Changing a minibinder against a putative acetyltransferase

Target, a putative acetyltransferase or one domain of it: MLATMVTLRRYVPADCDATVEIFLRAIREVASKDYTPAQIEAWAQVADRQAWAERRSNRPTWVAEAADLPIGFADLGSDGHLDMMFVYPGHQGIGAATALLRTIEEEARALGLSRIFTEASLTARPFFERRGFVVLTRQSVEKRGQALANFRMGKLLP

Starting binder, 91 residues: MSLEERVRAFLKDFARELREIIANNDDPEEIERQMKKAARRRLKEAKKRFPEVDKKELKTLLNIVYGYYRGKVLPGKPLEPPLREGDDDDQ

Here is the predicted structure of the unmutated complex.
């Protein structure tokens, strides 16, 4: 029942505020278990709402819904870059992230891409490993004066 | 209608009820109290209406809808599900 209650659709501009809220809450409430408060504060910001909305509109972006409510989103660049994947806190067990990733992989295959790659947080790494991504490198990215570890990961598409 | 379509429609009705509670109140604590009460009542209704659906799944689905709207009412506070594992509202 739970997995079949999650539906996928394409992002529309009316979803902008929902995607901001999902992003901020996922970082503050879930990723906070793996990062310091200063790192979370530096990461969990959307300084330019218009630029955010433009990025969501200008890349293939999908929204996961339950009961017609946006509960997650993910995107894919034309080069195979999965830049964003976030799910509302407390909903990680209903298959929203899995459904988003499956849709992203289907899109990548439709585009003729041979692989997908992403920069997985400490929090997200186990999810991607279980779905066939491999760690390519550990790296540190700077956000507003804080150094945050993440992992460049990739998955070959057959 | 399939079972899944009936359950989805039920969850949409719950979402509409939560939007009405939010629209008709100015106090976030009162809104949260009414939303929790509605979630518990909806669980009781869902168990009667969908006896073939596992009670834990019904609780999870209702908590998803509740959490979405609670997040809008209390943006600085953690999401707290009102329907916990083992809680039963069969009264």
């Amino acid at each position: 029942m739970l997995a079949t209650m999650v539906t996928l659709r394409r992002y529309v501009p009316a979803d902008c505020d929902a995607t901001v809220e999902i992003f901020l809450r996922a970082i503050r409430e879930v990723a906070s278990k793996d990062y310091t408060p200063a790192q979370i504060e530096a990461w969990a910001q959307v300084a330019d709402r218009q630029a955010w909305a433009e990025r969501r509109s200008n890349r293939p972006t999908w929204v996961a819904e339950a009961a017609d409510l946006p509960i997650g989103f993910a995107d894919l660049g034309s080069d195979g870059h999965l830049d964003m994947m976030f799910v509302y806190p407390g909903h990680q067990g209903i298959g929203a992230a899995t459904a988003l990733l499956r849709t992203i992989e289907e899109e990548a295959r439709a585009l003729g891409l041979s692989r997908i790659f992403t920069e997985a947080s400490l929090t997200a790494r186990p999810f991607f490993e279980r779905r066939g991504f491999v760690v390519l490198t550990r790296q540190s990215v700077e956000k507003r004066g804080q150094a945050l570890a993440n992992f460049r990961m990739g998955k070959l598409l057959p | 209608m399939s079972l899944e379509e009936r359950v989805r429609a039920f969850l949409k009705d719950f979402a509409r009820e939560l939007r009405e509670i939010i629209a008709n109140n100015d106090d976030p604590e009162e809104i949260e109290r009414q939303m929790k009460k509605a979630a518990r009542r909806r669980l009781k209704e869902a168990k009667k209406r969908f006896p073939e659906v596992d009670k834990k799944e019904l609780k999870t689905l209702l908590n998803i809808v509740y959490g979405y709207y609670r997040g809008k009412v209390l943006p600085g506070k953690p999401l707290e599900p009102p329907l916990r594992e083992g809680d039963d509202d069969d009264q």

The site on the target spans the N-terminal residues Met1 to Met5, a turn from Ala66 to Ile71, a helix bearing Glu21, Arg25 and Glu29, and a loop from Tyr88 to Ile94. The binder meets it with helix 1, helix 3 and the loop after helix 3. All structures and binding outcomes here come from computation, not experiment. Every change is made in the binder and judged against the working design, the best so far, which is initially the starting sequence.

Design 1 makes Y68A and K72Q in helix 3. Tyr68 rests against target Leu69 and Pro70, and Lys72 grazes target Glu21. Predicted affinity shows a large decline from the working design. No reliable binding arrangement emerges. Removing the ring probably uncovers a hydrophobic patch, though the lost lysine charge may also matter.

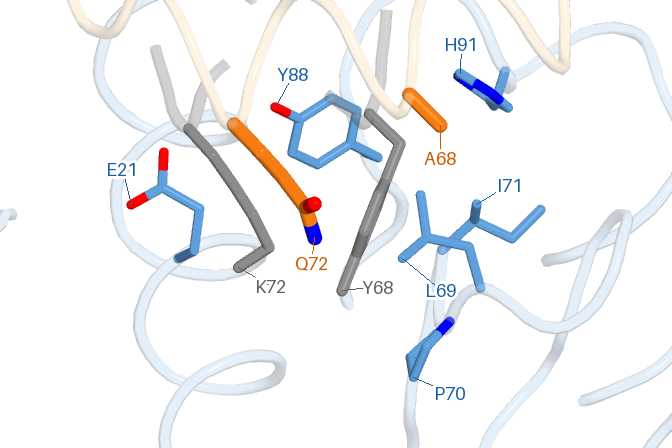
Y68A and K72Q near target Glu21, Leu69 and Pro70, with old side chains gray, new ones orange and target residues blue. Here and below, any dashes link polar atoms that lie close in one sampled model; the description keeps to bonds found in a majority of the models.

Design 2 combines R8E, L11V, Y68I and K77H. Arg8 touches target Met5, Leu11 touches target Ala67, Tyr68 covers target Leu69 and Pro70, and Lys77 shares a backbone hydrogen bond with target Arg25. The modelled interaction suffers badly, and the binder's placement becomes uncertain. A new acid near target Asp68 and the missing ring are both plausible causes.

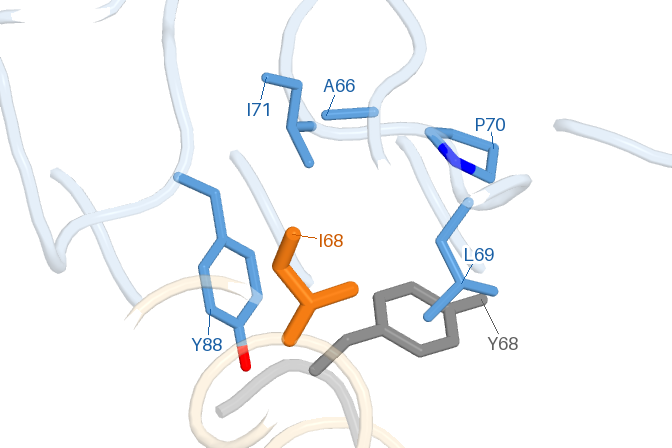
Y68I beside target Leu69, Pro70 and Tyr88.

Design 3 brings E4D, A15K, E57D and I64V. Glu4 contacts target Met1 and hydrogen-bonds to Thr4, Ala15 has no steady partner, Glu57 meets target Met1 and Leu2, and Ile64 meets target Ala66, His91 and Ile94. The set is strongly favorable for predicted binding and becomes the working design.

Lys15 now hydrogen-bonds to the backbone of target Ala67 and lies along Leu69, while binder Arg8 leaves target Met5 for a salt bridge with Asp68. Binder Asp57 and Thr60 settle against target Met5, Val64 keeps target Ala66, and Asp4 disengages. Gripping the target's turn with long basic side chains may outweigh the contacts lost, but no change is tested alone.

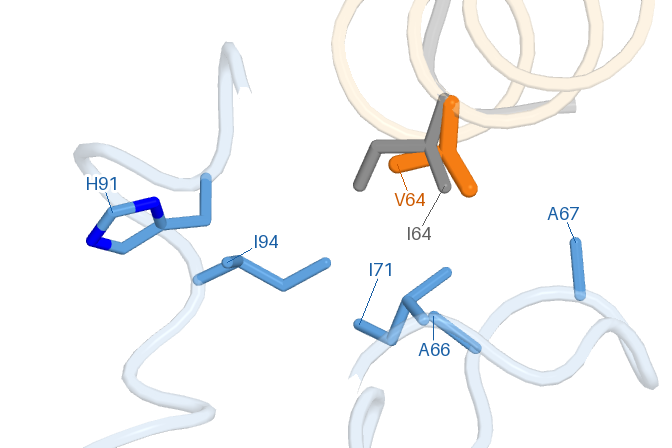
I64V among target Ala66, His91 and Ile94.

Design 4 tries L61V, V65I, G71E and K72H. Leu61 sits on target Met5 and Val65 on target Leu69. Gly71 skims target Glu21, Arg25 and Tyr88, and Lys72 forms a salt bridge with that Glu21. The predicted call is sharply reduced binding. The complex has no dependable geometry. Adding an acid near target Glu21 while removing its lysine partner could make the local charges unfavorable.

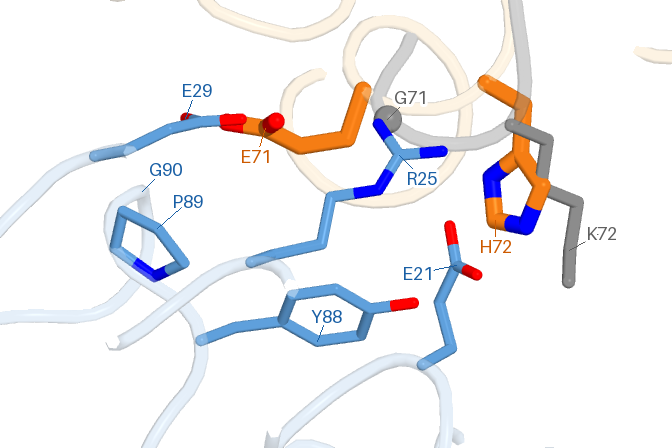
G71E and K72H facing target Glu21, Arg25 and Tyr88.

Design 5 rewrites the end of helix 3 with Y69W, R70Y, G71P and K72M. Tyr69 brushes target Leu69, Arg70 has no lasting contact, Gly71 lies near target Arg25, and Lys72 pairs with target Glu21. The changes seem to hurt predicted binding greatly, leaving no trustworthy model of the complex. Proline tends to distort a helix, and methionine cannot form the salt bridge.

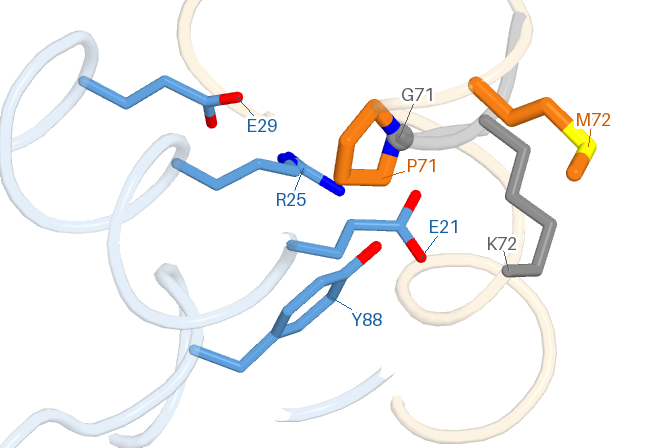
G71P and K72M laid onto the earlier design's pose, near target Glu21 and Arg25.

Design 6 pairs L61H with Y69E. Leu61 leans on target Met5, while Tyr69 only just reaches target Leu69. Computed affinity falls far below that of the working design, and the binder finds no clear seat. Both changes make a largely hydrophobic surface more polar, which could disturb the interface or the binder's own fold.

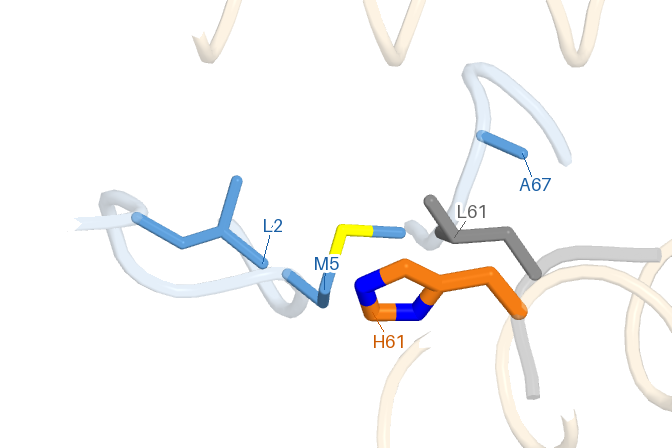
L61H near target Leu2, Met5 and Ala67.

Design 7 makes K77R and P78T in the loop, where both old residues lightly touch target Glu29. The predicted interaction is essentially unaffected, so the working design stays. Both new residues remain marginal neighbors of Glu29, Thr78 also grazes target Lys33, and binder Thr60 picks up target Ile94. These loop side chains appear to tolerate some variation.

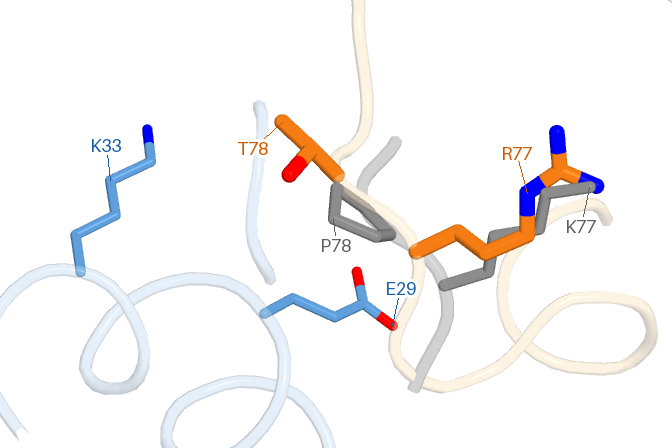
K77R and P78T beside target Glu29 and Lys33.

Design 8 introduces K15Y and D57Y. Lys15 holds the backbone of target Ala67 and touches Leu69, and Asp57 lies against target Met5. The pair is very unfavorable for predicted binding. Yet Tyr15 keeps the lysine's contacts, and Tyr57 adds target Leu2 and a hydrogen bond to the Ala3 backbone. Binder Arg8 fits less closely against target Asp68, and Val64 leaves target Ala66, so the rings may be shifting the helices.

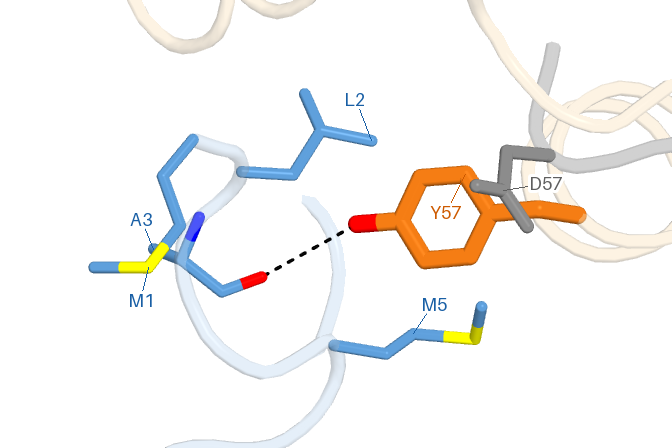
D57Y beside target Leu2, Ala3 and Met5.

Design 9 carries V64K, Y68I, R70D and G71V. Val64 contacts target Ala66, and Tyr68 contacts target Leu69, Pro70 and Tyr88. Arg70 is free of the target, and Gly71 skims its helix. The prediction is a steep drop in binding, with no well-defined complex. A lysine in a hydrophobic spot and new branched residues in the helix are all suspects.

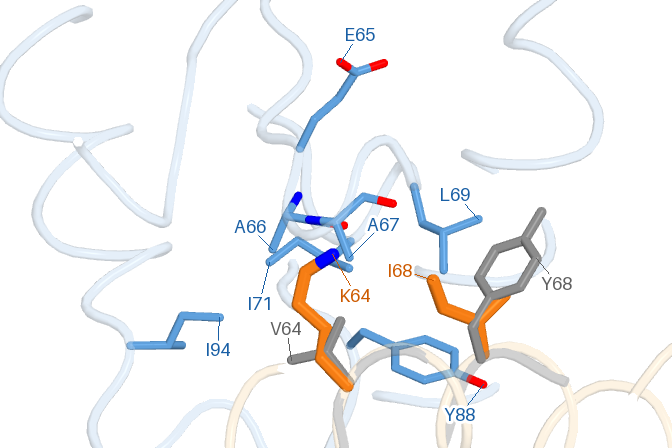
V64K and Y68I laid onto the earlier design's pose, near target Ala66, Leu69 and Tyr88.

Design 10 tests L11W, K15V, D57F and L74R. Leu11 grazes target Ala67, Lys15 bonds to that residue's backbone, Asp57 meets target Met5, and Leu74 grazes target Glu29. In the model, these changes seem to hurt binding. Trp11 sits more firmly on target Ala67 and Phe57 adds target Leu2, but Val15 and Arg74 have no steady partners. As in design 8, binder Arg8 loosens against target Asp68, suggesting that added bulk does not make up for a weaker hold on the turn.

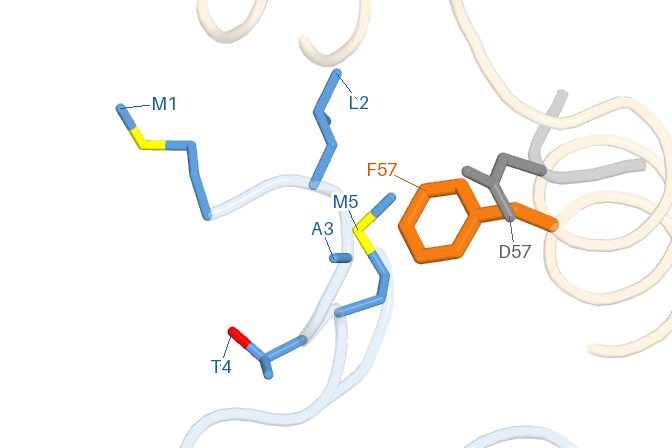
D57F near target Leu2 and Met5.

Design 11 makes D4E, D54E and L61Q. Neither aspartate steadily touches the target, and Leu61 rests on target Met5. Predicted affinity shows no real departure from the working design, which is retained. Glu4 reaches target Leu2, Glu54 stays free, and Gln61 only brushes target Leu2 and Ala67. Leucine at 61 thus seems replaceable, although Glu4 may be offsetting a loss.

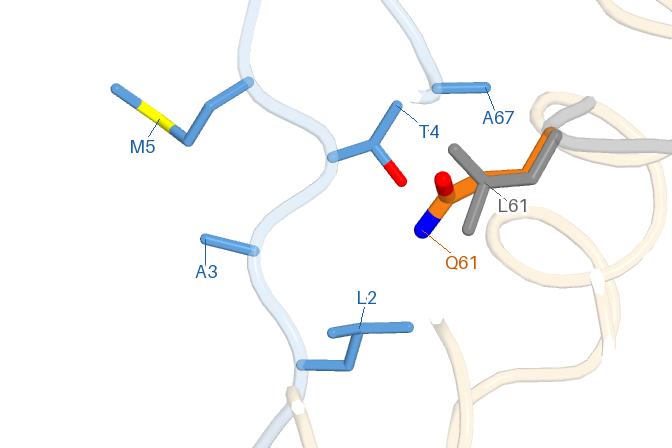
L61Q near target Leu2, Met5 and Ala67.

Design 12 combines R8S, Y69R and K77D. Arg8 forms the salt bridge with target Asp68, Tyr69 brushes target Leu69, and Lys77 brushes target Glu29. The computed interaction suffers severely, and no convincing complex forms. Serine cannot keep the bridge and aspartate may repel Glu29, so both charge changes plausibly contribute.

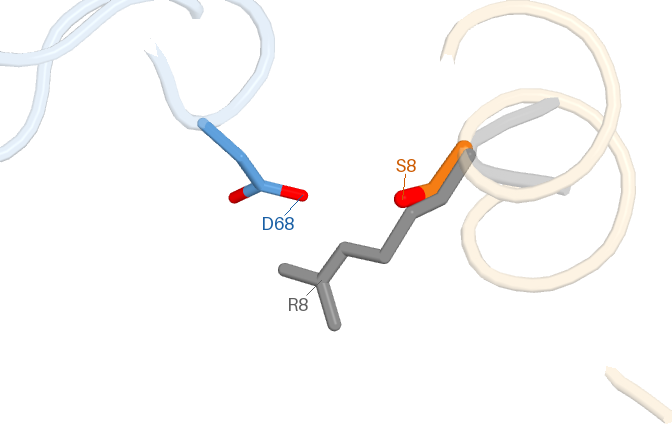
R8S laid onto the earlier design's pose, opposite target Asp68.

Design 13 applies V65I, Y68F, Y69M and R70V. Val65, Tyr68 and, faintly, Tyr69 meet target Leu69. Tyr68 also reaches target Pro70 and Tyr88, while Arg70 has no partner. The combination is predicted to be highly unfavorable for binding. Phe68 keeps the tyrosine's contacts, Ile65 adds target Ala67, and Met69 closes on target Leu69. However, binder Arg8 loses its salt bridge and Thr60 leaves target Met5, so the cost may lie away from the changed positions.

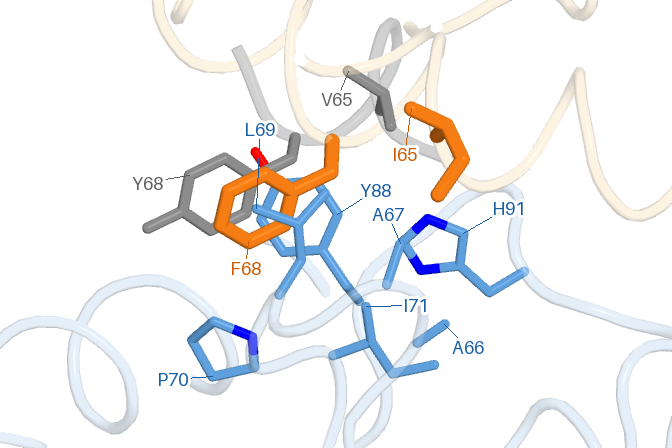
Y68F and V65I around target Ala67, Leu69 and Pro70.

Design 14 makes K12E, D26E and G76K. In the working design, Lys12 and Asp26 have no steady target contact, and Gly76 skims target Arg28 and Glu29. The predicted call is enhanced binding, and this becomes the working design. Glu26 and Lys76 do not engage, and Glu12 sits near the like charge of target Asp68, so their contacts do not explain the gain. The effect may be indirect: binder Leu3 regains target Met1, and Asp4 meets target Leu2 and hydrogen-bonds to the Ala3 backbone.

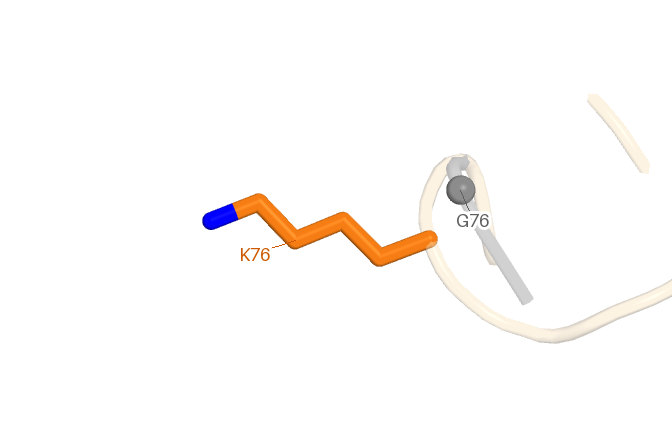
G76K with the old binder laid onto the new pose and no target residue close enough to draw.

Design 15 tries L3P, L74V, P78D and P81V. Leu3 touches target Met1, Leu74 shares a backbone hydrogen bond with target Arg25, Pro78 rests on target Glu29, and Pro81 grazes target Gly90. The changes seem to hurt predicted binding. None of the new residues holds a steady contact, Asp4 releases the target's N-terminus, and Val65 leaves target Leu69. Both ends of the interface appear to loosen.

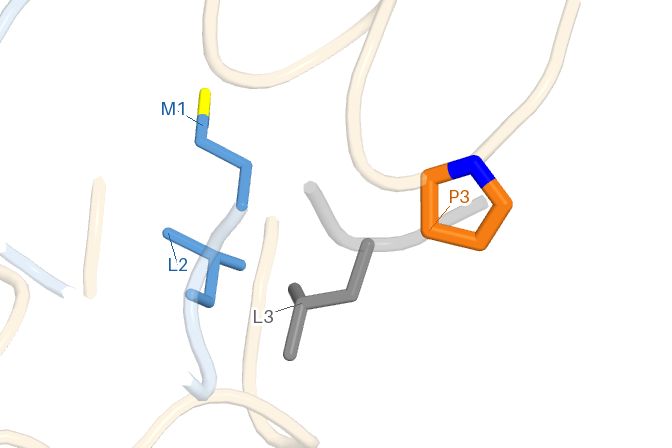
L3P next to target Met1 and Leu2.

Design 16 brings K15R, Y68W and G71W. Lys15 engages target Ala67 and Leu69, Tyr68 rests on that Leu69, and Gly71 shares a backbone hydrogen bond with target Arg25. Modelled affinity declines steeply from the working design. Arg15 keeps Ala67 but loses Leu69. Trp68 extends to target Ala18 and Pro70, and Trp71 covers target Glu21 and Arg25. The backbone bonds from binder Leu74 and Pro75 to Arg25 disappear, suggesting that the large rings displace the loop.

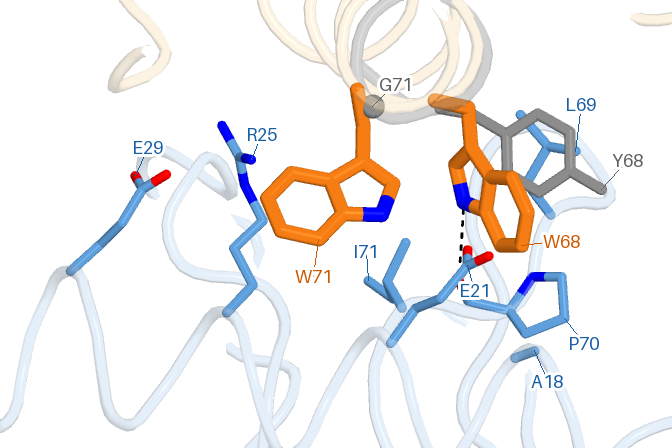
Y68W and G71W against target Glu21, Arg25, Leu69 and Pro70.

Design 17 pairs Y68H with L79F. Tyr68 lies on target Leu69, while Leu79 touches target Tyr88 and shares a backbone hydrogen bond with target Glu29. The predicted interaction benefits, and both changes enter the working design. His68 keeps Leu69, Phe79 keeps the leucine's contacts and adds target Gly90 and His91, and binder Val64 gains target Ile71. Phenylalanine may cover the target's loop better while a smaller ring lets helix 3 settle, but the two effects are not separated.

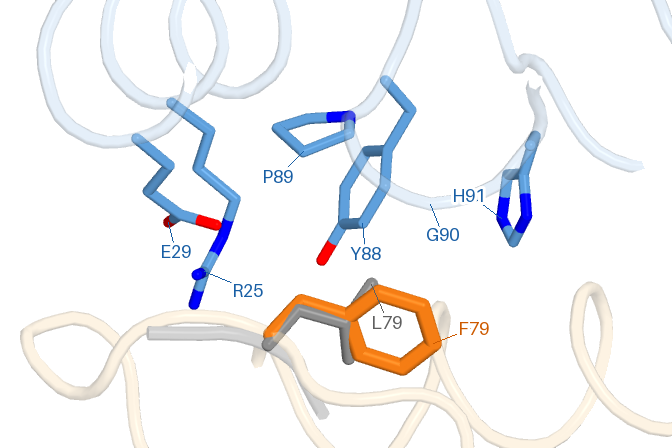
L79F against target Tyr88, Gly90 and His91.

Design 17 is the best overall, with a confidently modelled interface and predicted binding far better than the start. It carries E4D, K12E, A15K, D26E, E57D, I64V, Y68H, G76K and L79F.

Final binder: MSLDERVRAFLEDFKRELREIIANNEDPEEIERQMKKAARRRLKEAKKRFPEVDKKDLKTLLNVVYGHYRGKVLPKKPFEPPLREGDDDDQ

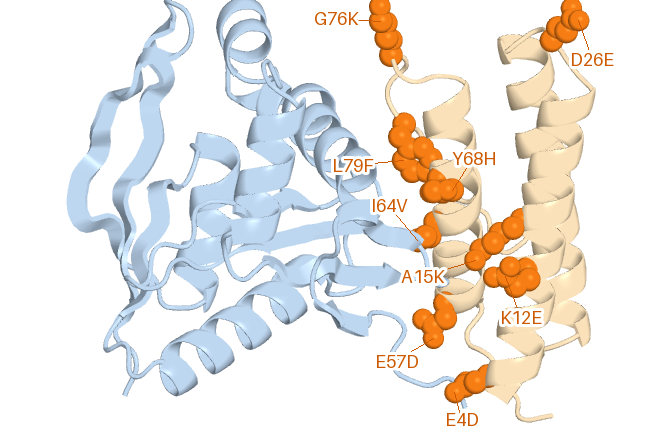
The final complex, with the target pale blue, the binder pale orange and side chains that differ from the start as orange spheres.

The predictions favor a binder that holds the target's turn from two helices. On helix 1, that means Arg8 pairing with target Asp68 and Lys15 reaching the Ala67 backbone and Leu69. On helix 3, it means compact hydrophobic residues at 64 and 65 and a modest ring at 68, here histidine, against target Leu69. Binder Leu3 and Asp4 meet the target's first residues, and Asp57, Thr60 and Leu61 surround its Met5. In the loop, the models favor an aromatic residue at 79 against target Tyr88, Gly90 and His91, with backbone hydrogen bonds to target Arg25 and Glu29 intact.

The predictions argue against removing Arg8, stripping the ring from 68, putting large rings at 57, or replacing Lys15, Tyr69 or Gly71. Changes always come in groups here, so these remain inferences about individual positions. Extra contacts from bulky side chains are a poor guide on this target, because they repeatedly coincide with lost contacts elsewhere and weaker predicted binding.